The target is the flagellar export protein FliJ from Vibrio ostreicida.

Target sequence: MEEKWLAVEKFHKLEQKKRDIMSTQLESMRKKQATASLHLDQLSVLKGQMKPKPLQSNGVGLHREAFINCSRVDQMLGKMILHQEQEQALMEAECLSLTHQLATKYKRVKILETP

Starting binder: MSSFDDEEADRIVEEILDKVEKNPDNIDDAVKKVVDELKDLAKSNGFSPDILEILLKILEKLILSLLEKMANSKNKDKWRKFLKDLIRAFVEAL

All structures and binding outcomes here are model predictions, not measurements.

## Mutant 1

Ile51Leu + Leu94Glu vs. the starting binder, in predicted binding: advantage to the starting binder, which stays the current lead. Binder Ile51 rests against target Val73, and the backbone of terminal Leu94 hydrogen-bonds to target Arg72. The mutant cannot be placed reliably, so its contacts offer no explanation.

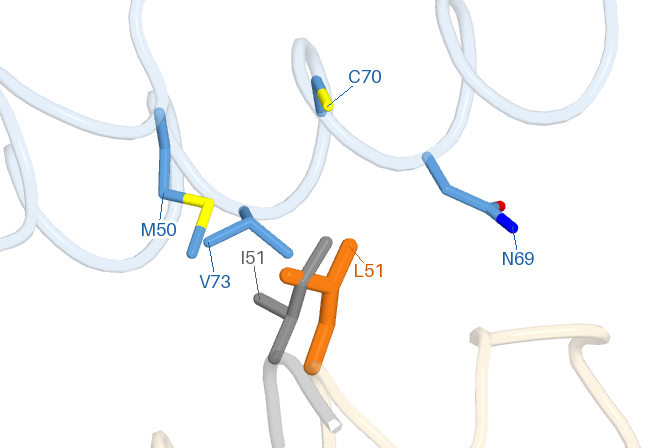
Ile51Leu near target Asn69, Cys70 and Val73, with the old side chain gray, the new one orange and target residues blue. Only one of the repeated predictions is pictured each time, with dashes for its possible hydrogen bonds; the description keeps to bonds found in a majority of the models.

## Mutant 2

Predicted binding by Leu62Ile + Ala71Val + Ala93Asn far surpasses that of the current lead, and all three replacements are kept. In the binder's third helix, Ile62 retains target His39 and trades Gln84 for the nonpolar Leu43. In the fourth, Asn93 adds target Gln75 to its Met76 contact, while Val71 makes no lasting contact. Binder Ala89 and Phe90 also reach target Met80, so better coverage of this hydrophobic patch may contribute.

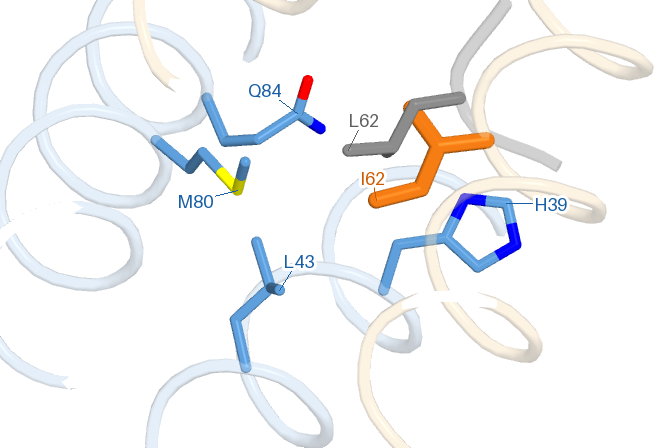
Leu62Ile with target His39, Leu43, Met80 and Gln84.

## Mutant 3

Ile54Lys + Lys78Arg seems, in the model, to bind more strongly than the current lead, and takes its place. Lys54 lies against target Leu46 as isoleucine did, and Arg78 keeps both the contact with target Leu90 and the salt bridge to Glu94. The partners are unchanged, leaving the gain unexplained.

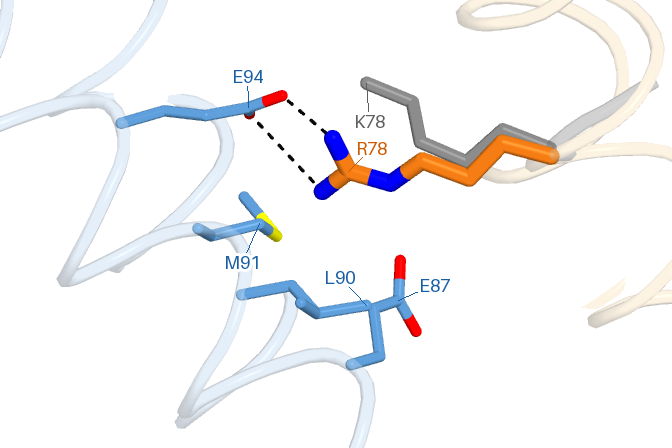
Lys78Arg with target Glu87, Leu90 and Glu94.

## Mutant 4

Ser48Asn + Asn93Val vs. the current lead: a large predicted advantage to the lead. Binder loop position 48 only grazes target Asn69 either way. Val93 keeps target Gln75 and Met76 and adds a backbone hydrogen bond to Arg72, but binder Phe90 loses target Met80, which may matter more.

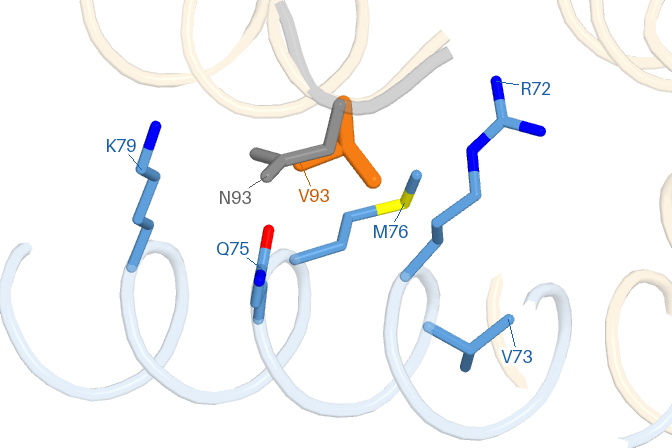
Asn93Val with target Arg72, Gln75 and Met76.

## Mutant 5

Computed binding by Phe47Leu + Ser48Leu + Ile51Leu + Ile58Val resembles that of the current lead, which stays. The smaller Leu47 keeps target Asn69 but gives up Arg72, Val73 and Met76, and Leu48 remains peripheral. Leu51 moves from target Asn69, Cys70 and Val73 to Met50, while Val58 retains Gln42, Leu43 and Leu46. This end of the interface appears to tolerate some rearrangement.

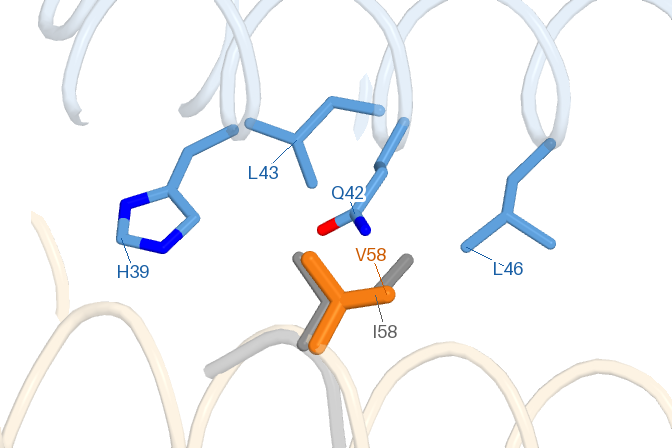
Ile58Val with target Gln42, Leu43 and Leu46.

## Mutant 6

It seems that Phe82Arg + Phe90Leu + Leu94Tyr binds far less strongly than the current lead in the model, which finds no dependable placement for it. In the lead, Phe82 covers target Gln86, Glu87 and Leu90, Phe90 covers Met76 and Met80, and Leu94 meets Met76. Removing both aromatic rings plausibly costs nonpolar packing.

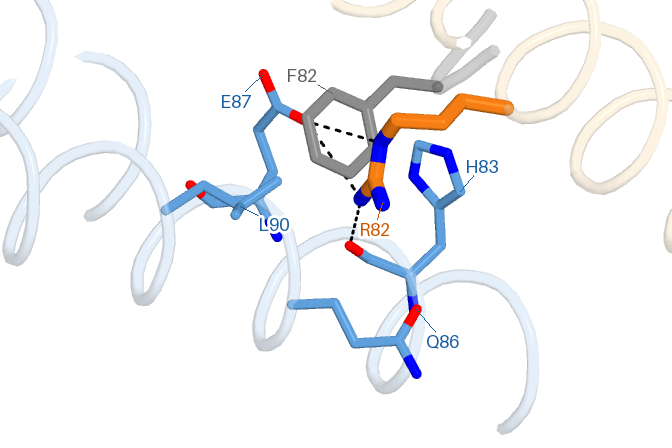
Phe82Arg with target Gln86, Glu87 and Leu90.

## Mutant 7

Leu55Phe + Asp85Asn + Phe90Met vs. the current lead: the prediction heavily favors the lead. Phe55 adds target Met76 to Leu46, Leu77 and Met80, and Asn85 stays against His83. The flexible Met90 keeps target Met76 but loses Met80, and binder Lys69 loses its salt bridge to target Glu87. Either loss could contribute.

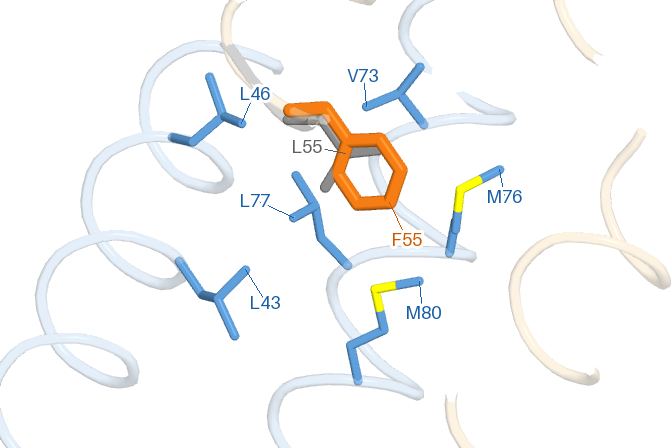
Leu55Phe with target Leu46, Met76, Leu77 and Met80.

## Mutant 8

Modelled binding by Phe82Ile + Asn93Glu trails that of the current lead. Glu93 gains a salt bridge to target Lys79 and a backbone hydrogen bond to Arg72, although binder Glu92 leaves Lys79. Ile82 merely brushes target Glu87, where the ring spanned Gln86, Glu87 and Leu90. That lost surface may outweigh the new polar bonds.

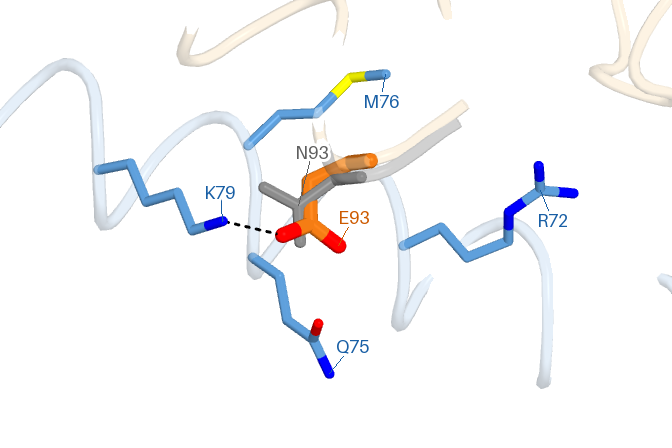
Asn93Glu with target Arg72, Gln75, Met76 and Lys79.

## Mutant 9

Leu59Ala + Arg78Pro + Leu86Ile + Ala89Ser is expected to bind far less strongly than the current lead. Ala59 and Ile86 both lose their hold on target Met80, while Ser89 stays beside Lys79. Pro78 gives up target Leu90 and the Glu94 salt bridge, and proline can also disturb a helix. Damage at two separate patches is a likely cause.

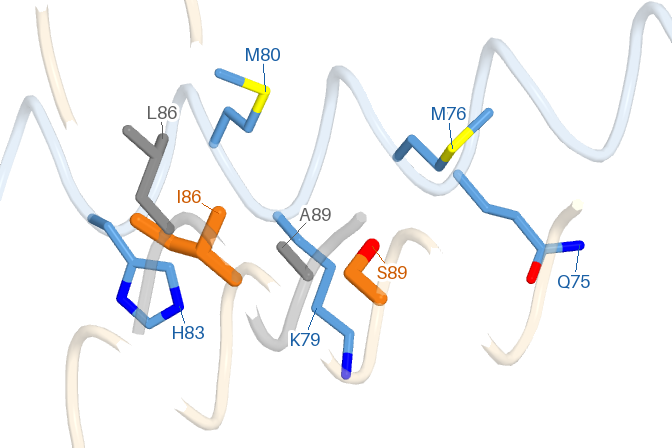
Ala89Ser + Leu86Ile with target Lys79, Met80 and His83.

## Mutant 10

Ser48Phe + Ala89Ile vs. the current lead: a predicted tie, so neither replacement is kept. Phe48 reaches target Glu65 and Ala66, and Ile89 extends from Lys79 to Met80 and His83. Binder Phe47 loses target Met76 and binder Phe82 loses target Gln86, so the added bulk may only redistribute contact.

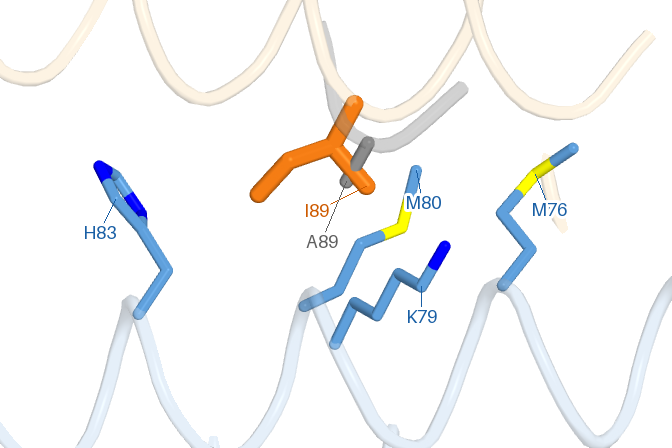
Ala89Ile with target Lys79, Met80 and His83.

## Mutant 11

Predicted binding by Leu55Ala + Lys69Ile + Trp79Phe + Phe90Met falls short of the current lead's. Ala55 hardly reaches target Leu46, Leu77 and Met80, which leucine covered. Ile69 finds target Met29 and Met91 but cannot form the Glu87 salt bridge. Phe79 shifts from target Glu87 and Met91 to Leu90, and Met90 retains both Met76 and Met80. The thinner hydrophobic center and missing charge pair are plausible costs.

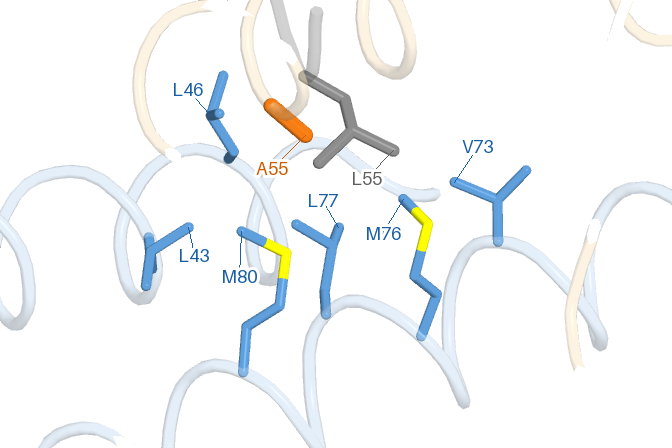
Leu55Ala with target Leu46, Met76, Leu77 and Met80.

## Mutant 12

The model suggests that Phe47Leu + Ser65Gln + Trp79Gln + Leu86Glu binds more strongly than the current lead, and all four replacements carry forward. Gln65 reaches farther than serine, hydrogen-bonding to the backbone of target Lys32 and lying against Thr35. Glu86 keeps target Met80, adds His83 and hydrogen-bonds to Gln84. Leu47 lets go of target Val73 and Met76, and Gln79 abandons Glu87 and Met91. The new hydrogen bonds may help, but no replacement can be credited alone.

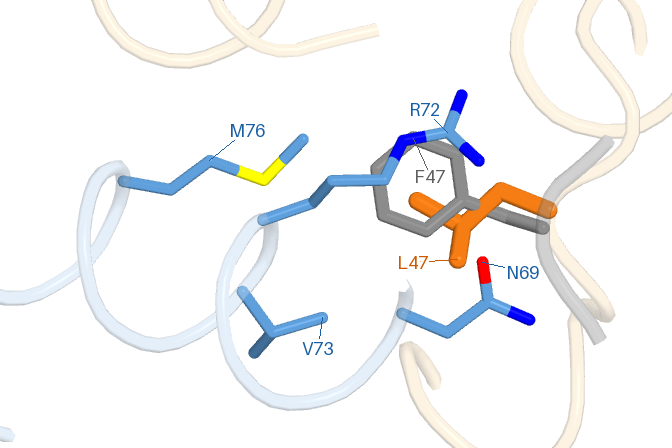
Phe47Leu with target Asn69, Arg72, Val73 and Met76.

## Mutant 13

Ile58Val + Glu86Asp + Ala89Tyr + Glu92Asp vs. the current lead: a wide predicted margin for the lead. Val58 trades target Gln42 for Leu46, and Tyr89 spreads over Lys79, Met80 and His83. Asp86 hydrogen-bonds to target His83 but loses Met80 and Gln84, while Asp92 loses the Lys79 salt bridge. Aspartate keeps glutamate's charge but apparently lacks the reach.

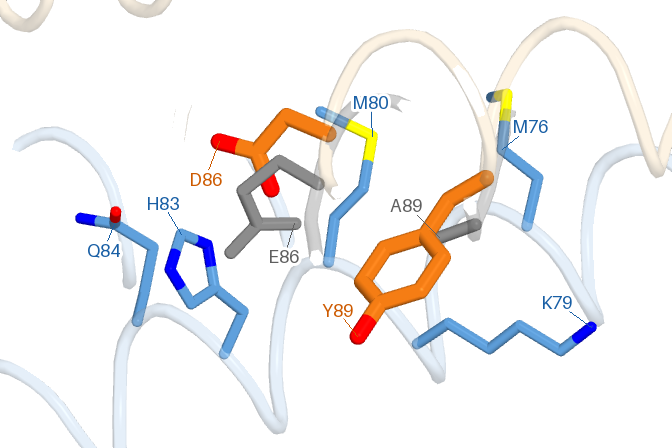
Ala89Tyr + Glu86Asp with target Lys79, Met80, His83 and Gln84.

## Mutant 14

Computed binding by Ile51Ala + Leu66Arg + Glu86Asp lags far behind that of the current lead. Ala51 leaves target Asn69, Cys70 and Val73, and Asp86 again releases Met80 and Gln84. Arg66, at a previously marginal position, hydrogen-bonds to target Gln84, but this apparently cannot offset the two shortened side chains.

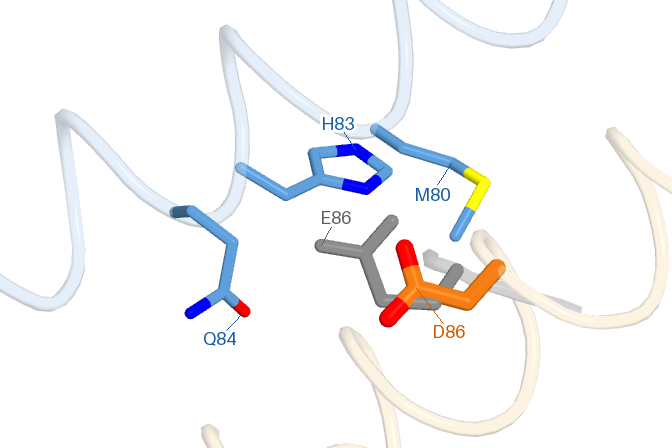
Glu86Asp with target Met80, His83 and Gln84.

## Mutant 15

Ile51Leu + Phe82Asp + Asn93Leu appears, by prediction, to bind far less strongly than the current lead. Asp82 replaces the ring's packing with a negative charge near target Glu87, a probable repulsion. Leu51 keeps target Val73 but trades Asn69 and Cys70 for Met50, and Leu93 trades Gln75 for Arg72 and Val73. Binder Leu55 and Leu59 also both leave target Met80.

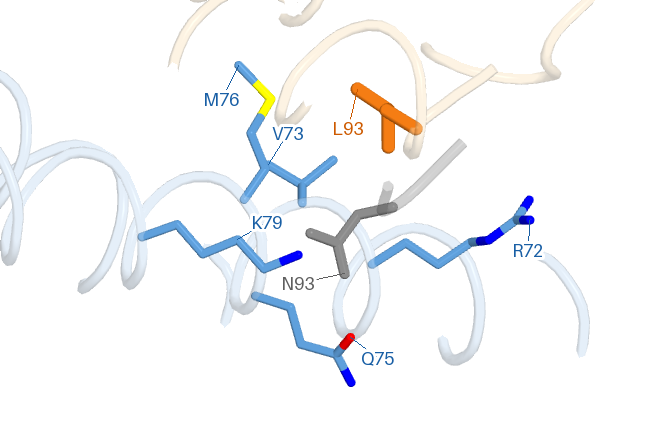
Asn93Leu with target Arg72, Val73, Gln75 and Met76.

## Mutant 16

Asn45Leu + Gln65Trp + Asp85Thr + Glu92Trp vs. the current lead: predicted advantage to the lead. Trp65 keeps the bond to the target Lys32 backbone and extends to Ala36, His39, Glu87 and Met91, while Thr85 stays on His83. Leu45 moves its backbone hydrogen bond from target Arg72 to Asn69 and meets Val73, which binder Ile51 loses. Trp92 forfeits the salt bridge to target Lys79. These disruptions may outweigh the broader contact at 65.

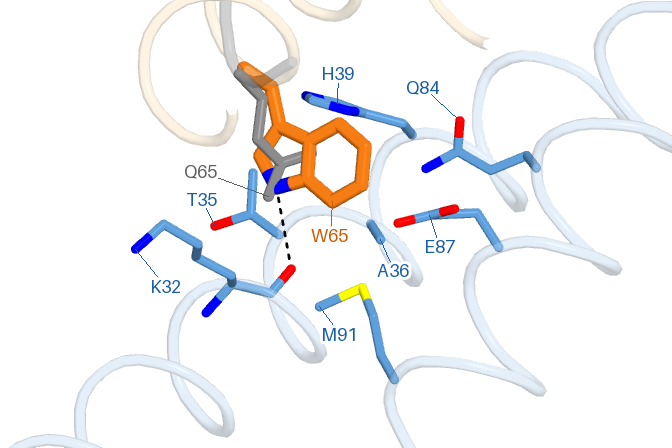
Gln65Trp with target Lys32, Thr35, Ala36, His39, Glu87 and Met91.

## Mutant 17

Modelled binding by Leu47Val + Lys69Tyr + Leu94Met falls far below that of the current lead. The shorter Val47 loses target Arg72 and only skims Asn69. Tyr69 exchanges the salt bridge to target Glu87 for a Lys32 contact and a hydrogen bond to Glu94. Met94 adds target Val73, but binder Ala89 and Phe90 leave target Met80. The lost charge pair and methionine coverage may both count.

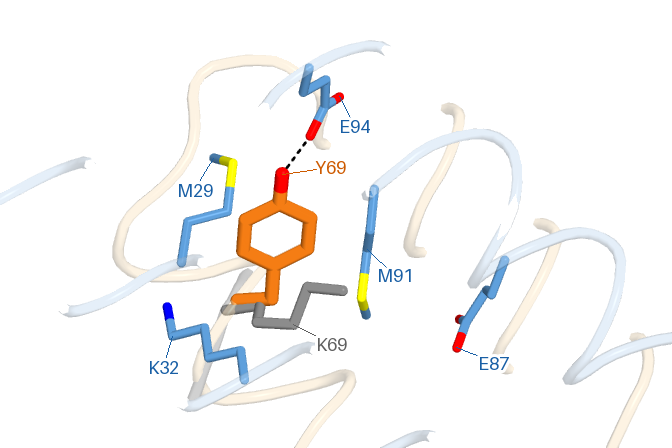
Lys69Tyr with target Lys32, Glu87 and Glu94.

## Mutant 18

It seems that Asp5Ala + Glu86Leu binds about as strongly as the current lead in the model, so the lead stays. Position 5, in the binder's first helix, has no persistent target contact. Leu86 drops target His83 and the Gln84 hydrogen bond but keeps Met80. This suggests that reaching Met80 matters more here than that hydrogen bond.

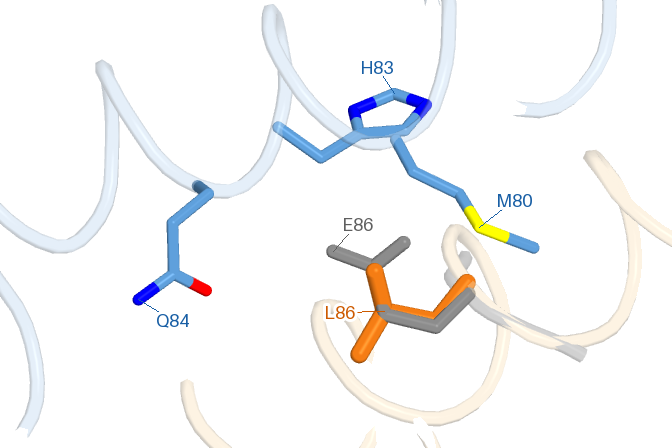
Glu86Leu with target Met80, His83 and Gln84.

## Mutant 19

Gly46Ser + Lys54Leu + Leu59Ile vs. the current lead: a large computed advantage to the lead, with the mutant's position too uncertain to read contacts. In the lead, Gly46 sits in a loop skirting target Glu65, Asn69 and Arg72, Lys54 meets Leu46, and Leu59 meets Met80. Serine could restrict the loop, or branched isoleucine could fit poorly at 59, but both ideas are conjecture.

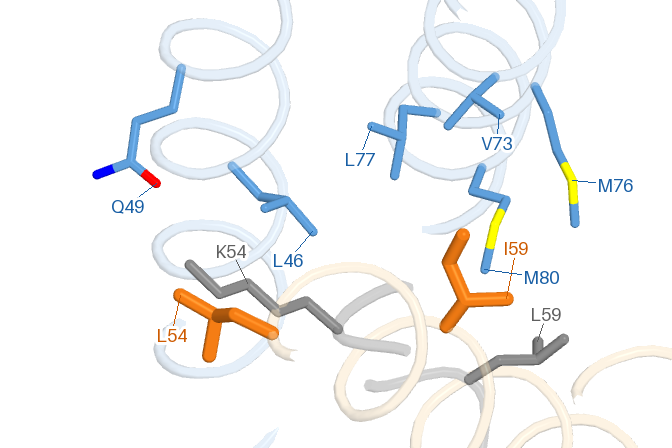
Lys54Leu + Leu59Ile with target Leu46, Leu77 and Met80.

## The final design

The best design overall is mutant 12, which retains the replacements of mutants 2 and 3. It is predicted to bind far better than the starting binder, with a confidently modelled interface.

Final sequence: MSSFDDEEADRIVEEILDKVEKNPDNIDDAVKKVVDELKDLAKSNGLSPDILEKLLKILEKIILQLLEKMVNSKNKDRQRKFLKDEIRAFVENL

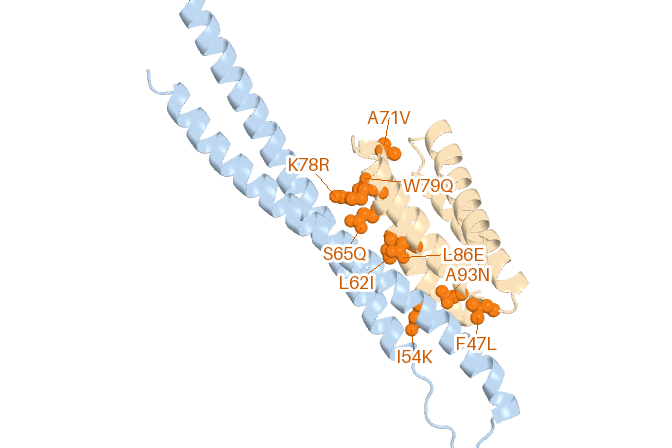
The final complex, with the target pale blue, the binder pale orange and side chains that differ from the start as orange spheres.

## What the target wants

The predictions favor a hydrophobic center in which binder Leu55, Leu59 and Phe90 cover target Met76, Leu77 and Met80. Along the third helix, they favor nonpolar Ile51 against target Val73, Ile58 against Leu43 and Ile62 against His39. In the fourth, they favor the ring of Phe82 over target Gln86, Glu87 and Leu90. Position 86 appears to need a side chain that reaches target Met80, as leucine and glutamate do.

Around this center, the favored design pairs binder Lys69, Arg78 and Glu92 with target Glu87, Glu94 and Lys79. It also places polar Gln65 at the target Lys32 backbone and Asn93 beside target Gln75, and keeps the Asn45 backbone bonded to target Arg72.

The predictions disfavor mutants with alanine at 51, 55 or 59, aspartate or isoleucine at 86, proline at 78, or a replacement of Phe82, Phe90 or Asn93. Extra bulk at 48, 65 or 89 adds contacts without a predicted gain. Because every mutant combines replacements, these preferences remain inferences about the individual positions.